Engineer: One leucine stands out on this target, a PIN family toxin component from Aetokthonos hydrillicola: aromatic side chains from both helices of our 65-residue minibinder gather around it.

The target sequence is: MLRVVFDTNVLISRLLAPKESLPAQAVRLVMEGANADLFSEATFRELGDVLSRAKFDPYLSREKRLYFLSEIRALSEFVTIHRTLSVCRDPRDDKFLDLVVCGNADYLVTGDEDLLNLHPFEGVSILSPASFLARQ

The starting binder is: MSEEDKKKPLELFKEYHEFLKELQKEFDEAIKKYGKGAFEEIGKDYDKKLFKELYKFLDKLDEIP

Predicted structure:
């Protein structure tokens, strides 16, 4: 029973990359298992903002993007943020740390070196998709 | 948006997708050699290459008028 946060670019990679890619495998392992993938309103809004870009239209149909967002709304665990942090070099990334703390996450899965360099963070393992998958 | 402008995003995606296919072939070969050990042996390099190219792709998309 894993509690996992995926950063936005891991989810974008899952949507753009072949289904056998490691980000896609990591996301599928969590979402198809008896696990919780965690979102906050802030991280969901960021994902929605990225996926709303018209420049994605040639690669990802609007229907696929809307379906993915609706699936998250229906199946993911949404966490209320009651504690905010100021840790990251890019303050826009602090929302992922807020979420792992407030949501009691086991893992944050990310390709961002600034986040990876914070591992371990308050009992949370911050790992790349490959490193996450190696532990499973 | 002109027809040439629309073709440039498709060309960028073709290059990106070809990179992903080649990267995945390299990983699949590592699975044959190391089994599940491939995640530890080449997984860090795989992730770095994959996200580096994703960031390049997204940046190039933002440059298209």
């Amino acid at each position: 029973m894993l509690r996992v946060v995926f950063d936005t670019n891991v989810l974008i990679s899952r949507l753009l990359a072949p289904k056998e890619s490691l980000p896609a495998q990591a996301v599928r392992l969590v979402m198809e298992g008896a696990n919780a993938d965690l979102f906050s309103e802030a991280t969901f809004r960021e994902l929605g903002d990225v996926l709303s870009r018209a420049k994605f239209d040639p690669y990802l149909s609007r229907e696929k993007r809307l379906y993915f967002l609706s699936e998250i709304r229906a199946l993911s665990e949404f966490v209320t943020i009651h504690r905010t942090l100021s840790v990251c070099r890019d303050p826009r990334d602090d929302k992922f740390l807020d979420l792992v703390v407030c949501g009691n996450a086991d893992y944050l899965v990310t390709g961002d070196e600034d986040l990876l360099n914070l591992h371990p963070f308050e009992g949370v393992s911050i790992l790349s998709p490959a490193s996450f998958l190696a532990r499973q | 948006m002109s027809e040439e402008d629309k073709k440039k995003p498709l060309e960028l995606f073709k290059e990106y997708h070809e990179f992903l296919k080649e990267l995945q072939k390299e990983f699949d070969e590592a699975i044959k050699k190391y089994g599940k050990g491939a995640f530890e042996e080449i997984g860090k390099d795989y992730d770095k290459k994959l996200f580096k190219e994703l960031y390049k792709f997204l940046d190039k998309l933002d440059e298209i008028p």

Analyst: That is target Leu22. All structures and shifts in binding here are computed, with no measurement to confirm them. Each candidate changes the binder and is compared with the template, the best design so far.

Engineer: Take Leu20Glu with Leu58Val. Leu20 rests on target Ala17 and Pro18, and Leu58 on target Phe56.

Analyst: Predicted affinity is far lower, and no reliable pose emerges. A charge beside nonpolar residues or a shorter side chain at Phe56 could be responsible.

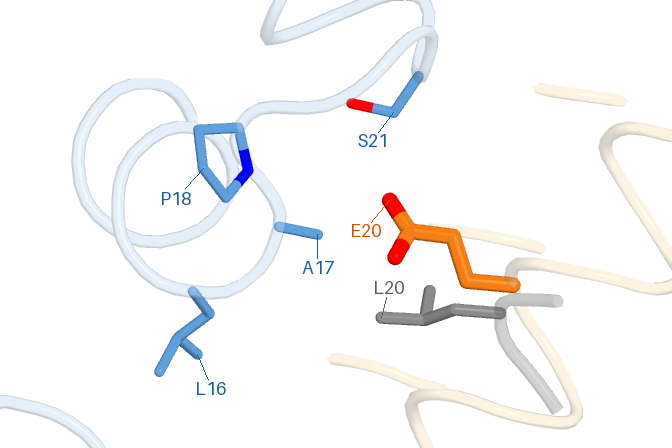
Leu20Glu near target Ala17 and Pro18, with the old side chain gray, the new one orange and target residues blue. Only one of the repeated predictions is pictured each time, with dashes for its possible hydrogen bonds; a bond that most other predictions lack is treated as absent in the text.

Engineer: What about Pro9Gln and Phe51Asp? Pro9 makes a backbone hydrogen bond to target Tyr59, while Phe51 lies against target Asn9, Val10, Pro23, Gly111 and Pro129.

Analyst: The calculation strongly disfavors them. Gln9 touches target Lys55. Asp51 hydrogen-bonds to Asn9, but gives up most of the ring's packing and sits near target Asp7, so lost burial and charge repulsion are plausible costs.

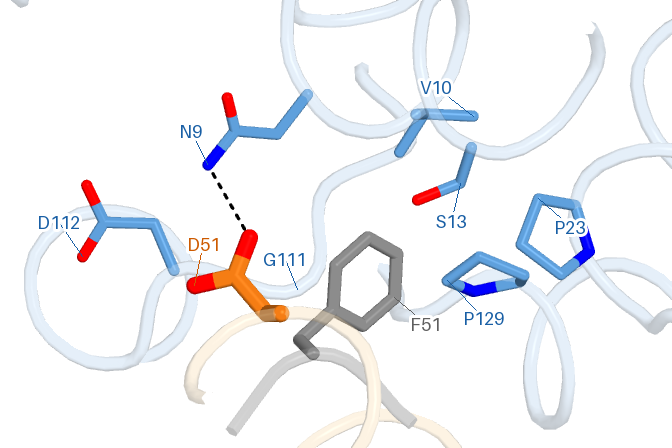
Phe51Asp amid target Asn9, Val10, Pro23, Gly111 and Pro129.

Engineer: And Leu20Asn with Leu50His? Leu20 covers target Ala17 and Pro18; Leu50 meets target Pro23.

Analyst: The modelled interface improves, and this becomes the template. Asn20 stays against Pro18, while His50 keeps Pro23 and hydrogen-bonds to target Ser13. A ring that both packs and bonds may suit this partly polar spot, though either change could be behind the gain.

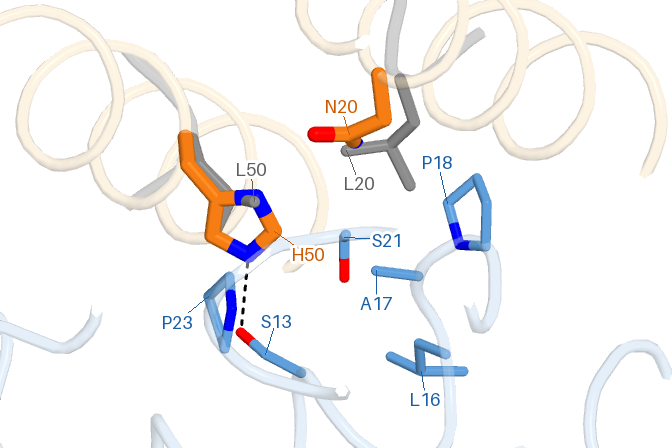
Leu50His and Leu20Asn beside target Ser13, Ala17, Pro18 and Pro23.

Engineer: Consider Tyr46Leu and Ile64Val. Tyr46 packs against target Leu22 and hydrogen-bonds to its backbone. Ile64, in the binder's tail, has a backbone hydrogen bond to target Lys55.

Analyst: Here predicted affinity is much lower. Val64 retains its bond, whereas Leu46 still touches Leu22 but has no hydroxyl to offer. That missing bond is the likelier cause.

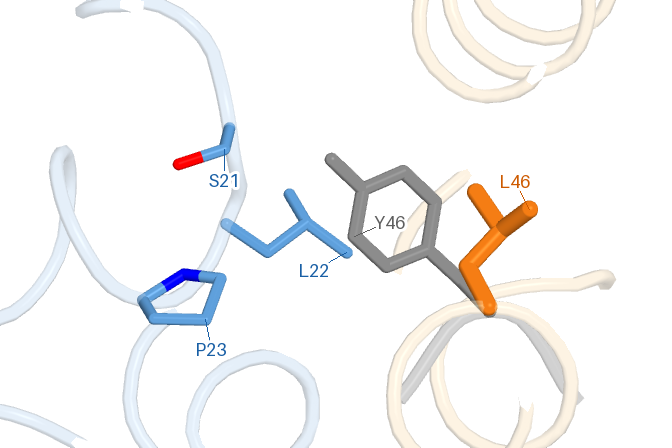
Tyr46Leu beside target Ser21, Leu22 and Pro23.

Engineer: How do Phe13Leu and Phe27Leu fare? The rings contact target Tyr59 and Leu22, respectively.

Analyst: The modelled interface deteriorates. Both leucines keep those partners, but binder His17 leaves target Pro18, and binder Gln24 loses its bond to the backbone of target Glu20. Smaller side chains may seat the first helix less well.

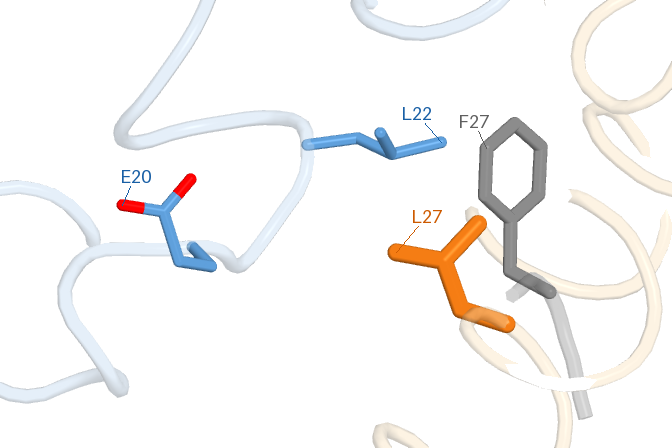
Phe27Leu near target Glu20 and Leu22.

Engineer: Then Tyr16Phe with Phe27Met, where Tyr16 leans on target Leu16 and Phe27 on target Leu22?

Analyst: Predicted affinity is essentially unchanged, so the template stays. Phe16 reaches target Ala17 as well as Leu16, and Met27 maintains the Leu22 contact. Apparently the hydroxyl at 16 is dispensable, and a long nonpolar chain can serve at 27.

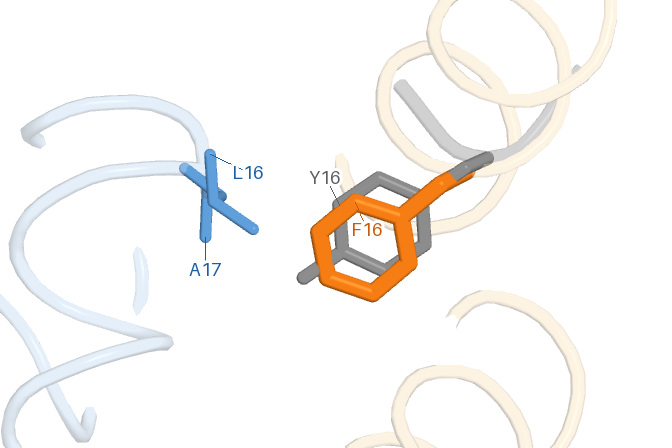
Tyr16Phe beside target Leu16 and Ala17.

Engineer: Take Asp47Met and Leu61Lys. Asp47 hydrogen-bonds to target Ser128 and the backbone of Ala130, packing around Pro129. Leu61 touches target Tyr59 and makes a backbone bond to target Lys55.

Analyst: This candidate is heavily disfavored by the calculation, with no dependable pose. Asp47 sits at the start of a target helix, where a carboxylate suits exposed backbone NH groups, and methionine cannot replace it in that role. Lys61 might also be repelled by Lys55.

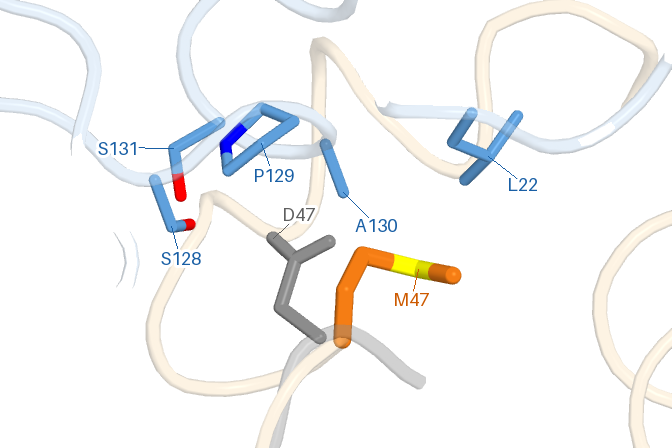
Asp47Met, laid onto the earlier design's pose, near target Ser128, Pro129 and Ala130.

Engineer: What of Phe27Met with Leu58Pro? The old side chains meet target Leu22 and Phe56, respectively.

Analyst: Predicted affinity is far lower, and the binder's placement is uncertain. Met27 is tolerated alongside Phe16, so suspicion falls on proline, which lacks a backbone NH and probably disrupts the second helix.

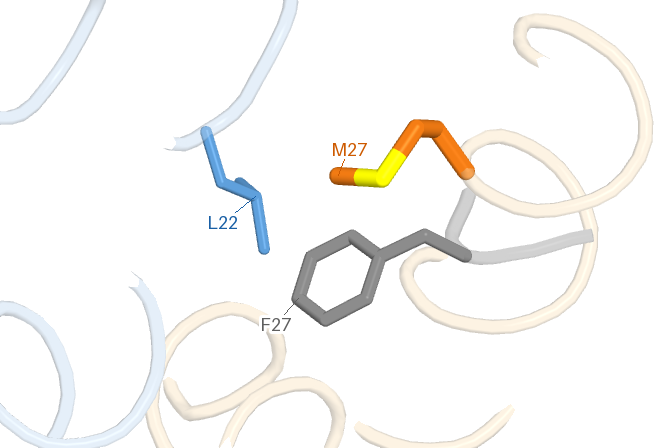
Phe27Met, laid onto the earlier design's pose, beside target Leu22.

Engineer: Now Tyr16Phe with Leu58Phe. Tyr16 touches target Leu16, and Leu58 target Phe56.

Analyst: The modelled interface improves greatly, and both changes enter the template. Phe16 remains on Leu16, while Phe58 reaches target Ile12, Val50 and Arg53 as well as Phe56. Since Tyr16Phe makes little difference in its other pairing, the likely source is Phe58 filling a largely hydrophobic pocket that leucine only partly occupies.

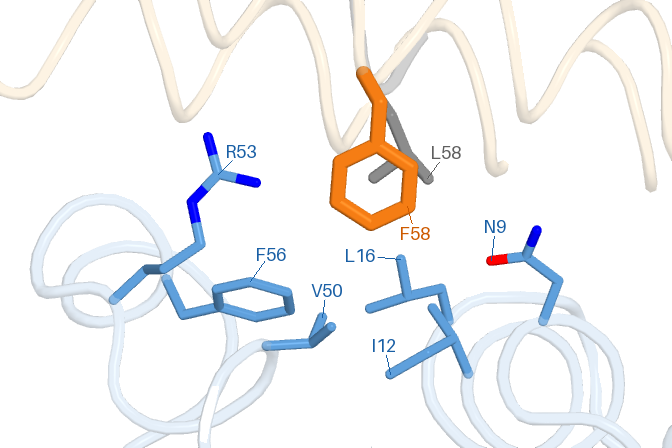
Leu58Phe among target Ile12, Val50, Arg53 and Phe56.

Engineer: And Gln24Leu with Ile64Val? Gln24 packs on target Glu20 and bonds to its backbone; Ile64 both packs and bonds at target Lys55.

Analyst: The calculation disfavors this by a wide margin. The binder shifts, placing Leu24 against target Glu63 and Tyr67 and leaving Val64 without a lasting contact. Losing the glutamine's bond may contribute, but the contacts do not establish why the pose moves.

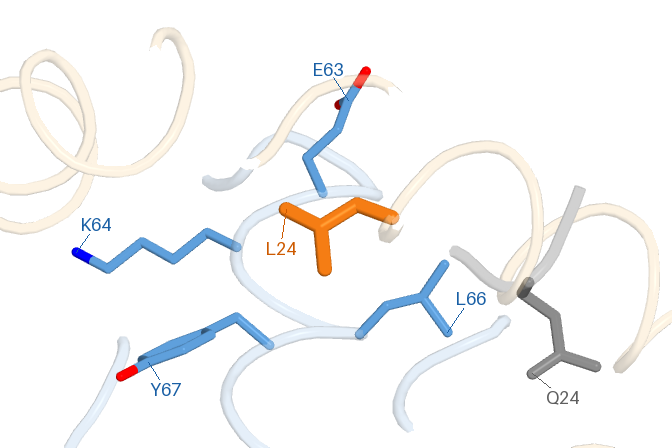
Gln24Leu near target Glu63 and Tyr67, with the old binder laid onto the new pose.

Engineer: Suppose Ile64Val comes with Pro9Val. In this template Pro9 only grazes target Lys55, which Ile64 packs against and bonds to.

Analyst: Predicted affinity is higher, and both are carried forward. Val9 packs against target Pro58, Val64 keeps the backbone bond, and binder Met1 meets Lys55. The new nonpolar contact at 9 may help, though it is not isolated. Val64 is evidently acceptable here, which points toward its partners in the earlier losses.

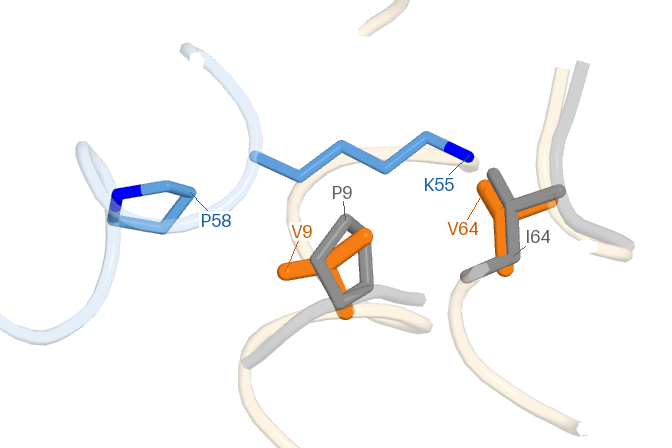
Ile64Val and Pro9Val beside target Lys55 and Pro58.

Engineer: How about Phe39Tyr and Phe57Tyr? Phe39 covers target Leu22, Ala130, Leu133 and Ala134, and Phe57 touches target Leu16.

Analyst: The modelled interface holds about level, and the template stands. Tyr39 bonds to target Gln25 but leaves Ala130; Tyr57 keeps Leu16 and bonds to target Tyr59. The new bonds may merely repay the cost of taking hydroxyls out of water.

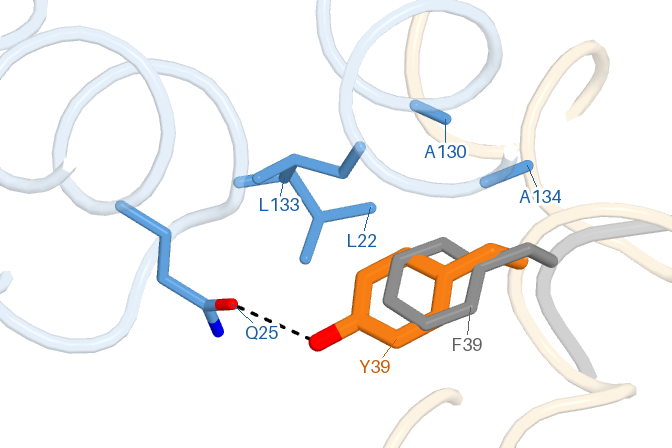
Phe39Tyr among target Leu22, Gln25, Ala130, Leu133 and Ala134.

Engineer: Take Phe13Trp with Phe58Tyr. Phe13 now contacts target Leu16, Phe56 and Tyr59; Phe58 contacts target Ile12, Val50 and Phe56.

Analyst: The calculation has no clear preference, so neither is kept. Trp13 stays on Tyr59 and bonds to the Leu16 backbone. Tyr58 trades its pocket contacts for packing and a bond with target Asn9, and binder Asp62 loses its salt bridge to target Arg53. Gains and losses seem to cancel.

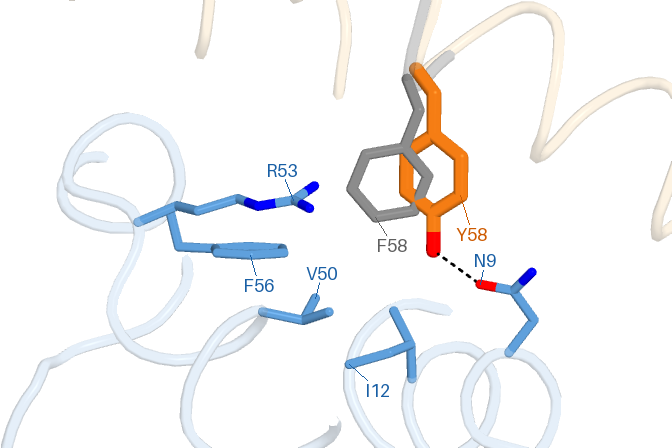
Phe58Tyr near target Asn9, Ile12, Val50 and Phe56.

Engineer: What about Phe27Trp and Phe51Val? Phe27 rests on target Leu22, and Phe51 spans target Asn9, Val10, Pro23, Gly111 and Pro129.

Analyst: Predicted affinity is lower. Trp27 still meets Leu22, although binder Phe39 no longer does, and Val51 reaches only Gly111. Valine probably leaves that hollow underfilled, while tryptophan may crowd its neighbor.

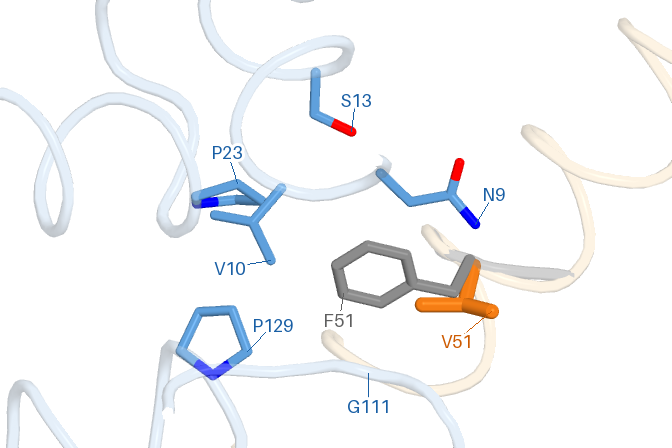
Phe51Val near target Asn9, Val10, Pro23, Gly111 and Pro129.

Engineer: And Asp47Glu with Phe51Leu? Asp47 bonds to target Ser128 and Ala130, and Phe51 fills the adjoining hollow by target Pro129.

Analyst: The modelled interface deteriorates sharply, leaving no trustworthy pose. Both changes are chemically conservative, but glutamate may overshoot the aspartate's bonding position, and leucine lacks the ring's breadth. Their effects cannot be separated.

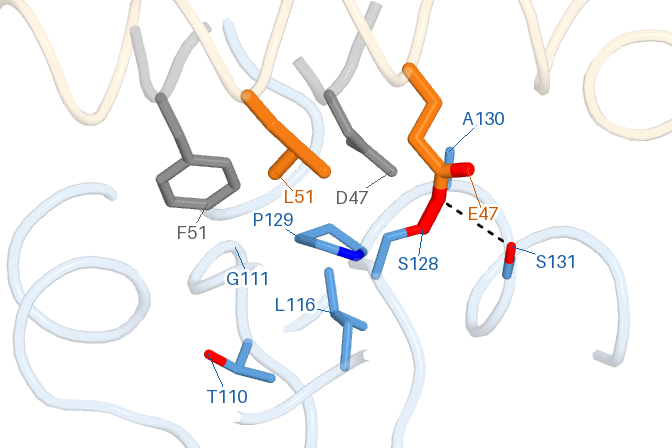
Asp47Glu and Phe51Leu, laid out near target Gly111, Ser128, Pro129 and Ala130.

Engineer: Consider Phe13Tyr with Gln24Val. Phe13 packs against target Leu16, Phe56 and Tyr59, and Gln24 bonds to the backbone of target Glu20.

Analyst: Predicted affinity stays much the same, as does the template. Tyr13 leaves Phe56 but gains a bond to the Leu16 backbone, while Val24 packs on target Glu20 and Ser21. The glutamine's bond therefore looks replaceable, and its loss alone is unlikely to explain the shift with Leu24.

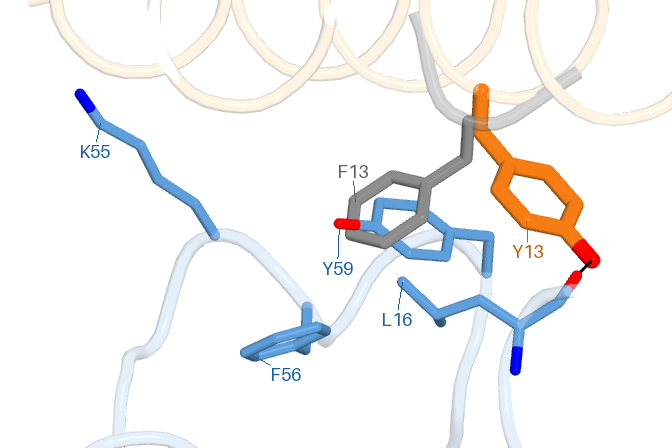
Phe13Tyr among target Leu16, Lys55, Phe56 and Tyr59.

Engineer: Which design comes out best overall?

Analyst: The one carrying Pro9Val, Tyr16Phe, Leu20Asn, Leu50His, Leu58Phe and Ile64Val. Its predicted affinity is far higher than the starting binder's, and its interface is modelled with confidence.

Its sequence is: MSEEDKKKVLELFKEFHEFNKELQKEFDEAIKKYGKGAFEEIGKDYDKKHFKELYKFFDKLDEVP

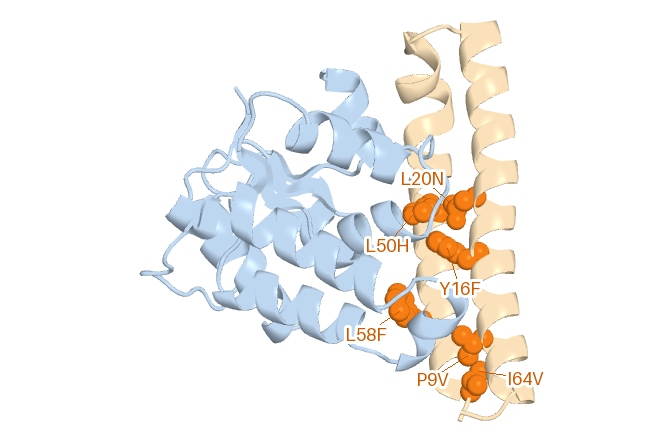
The final complex, with the target pale blue, the binder pale orange and side chains that differ from the start as orange spheres.

Engineer: So what does this target want from a binder?

Analyst: With the caution that changes come in pairs, the predictions favor broad nonpolar rings in its hollows: binder Phe51 between target Val10, Pro23 and Pro129, and binder Phe58 against target Ile12, Val50 and Phe56. They also favor short, well-placed polar groups, with binder Asp47 at target Ser128 and Ala130, binder His50 at target Ser13, and the hydroxyl of binder Tyr46 at the target Leu22 backbone.

Around those, binder positions 13, 16, 39 and 57 suit aromatics, and 27 takes phenylalanine or methionine. The favored design also has Val9 against target Pro58, neutral Asn20 by target Pro18, and tail backbone bonds to target Lys55. Extra hydroxyls bring no clear predicted gain. The calculations argue against shrinking 51 or 58, putting proline at 58, replacing Asp47 or Tyr46, placing leucine at 24, and adding charge at 20, 51 or 61.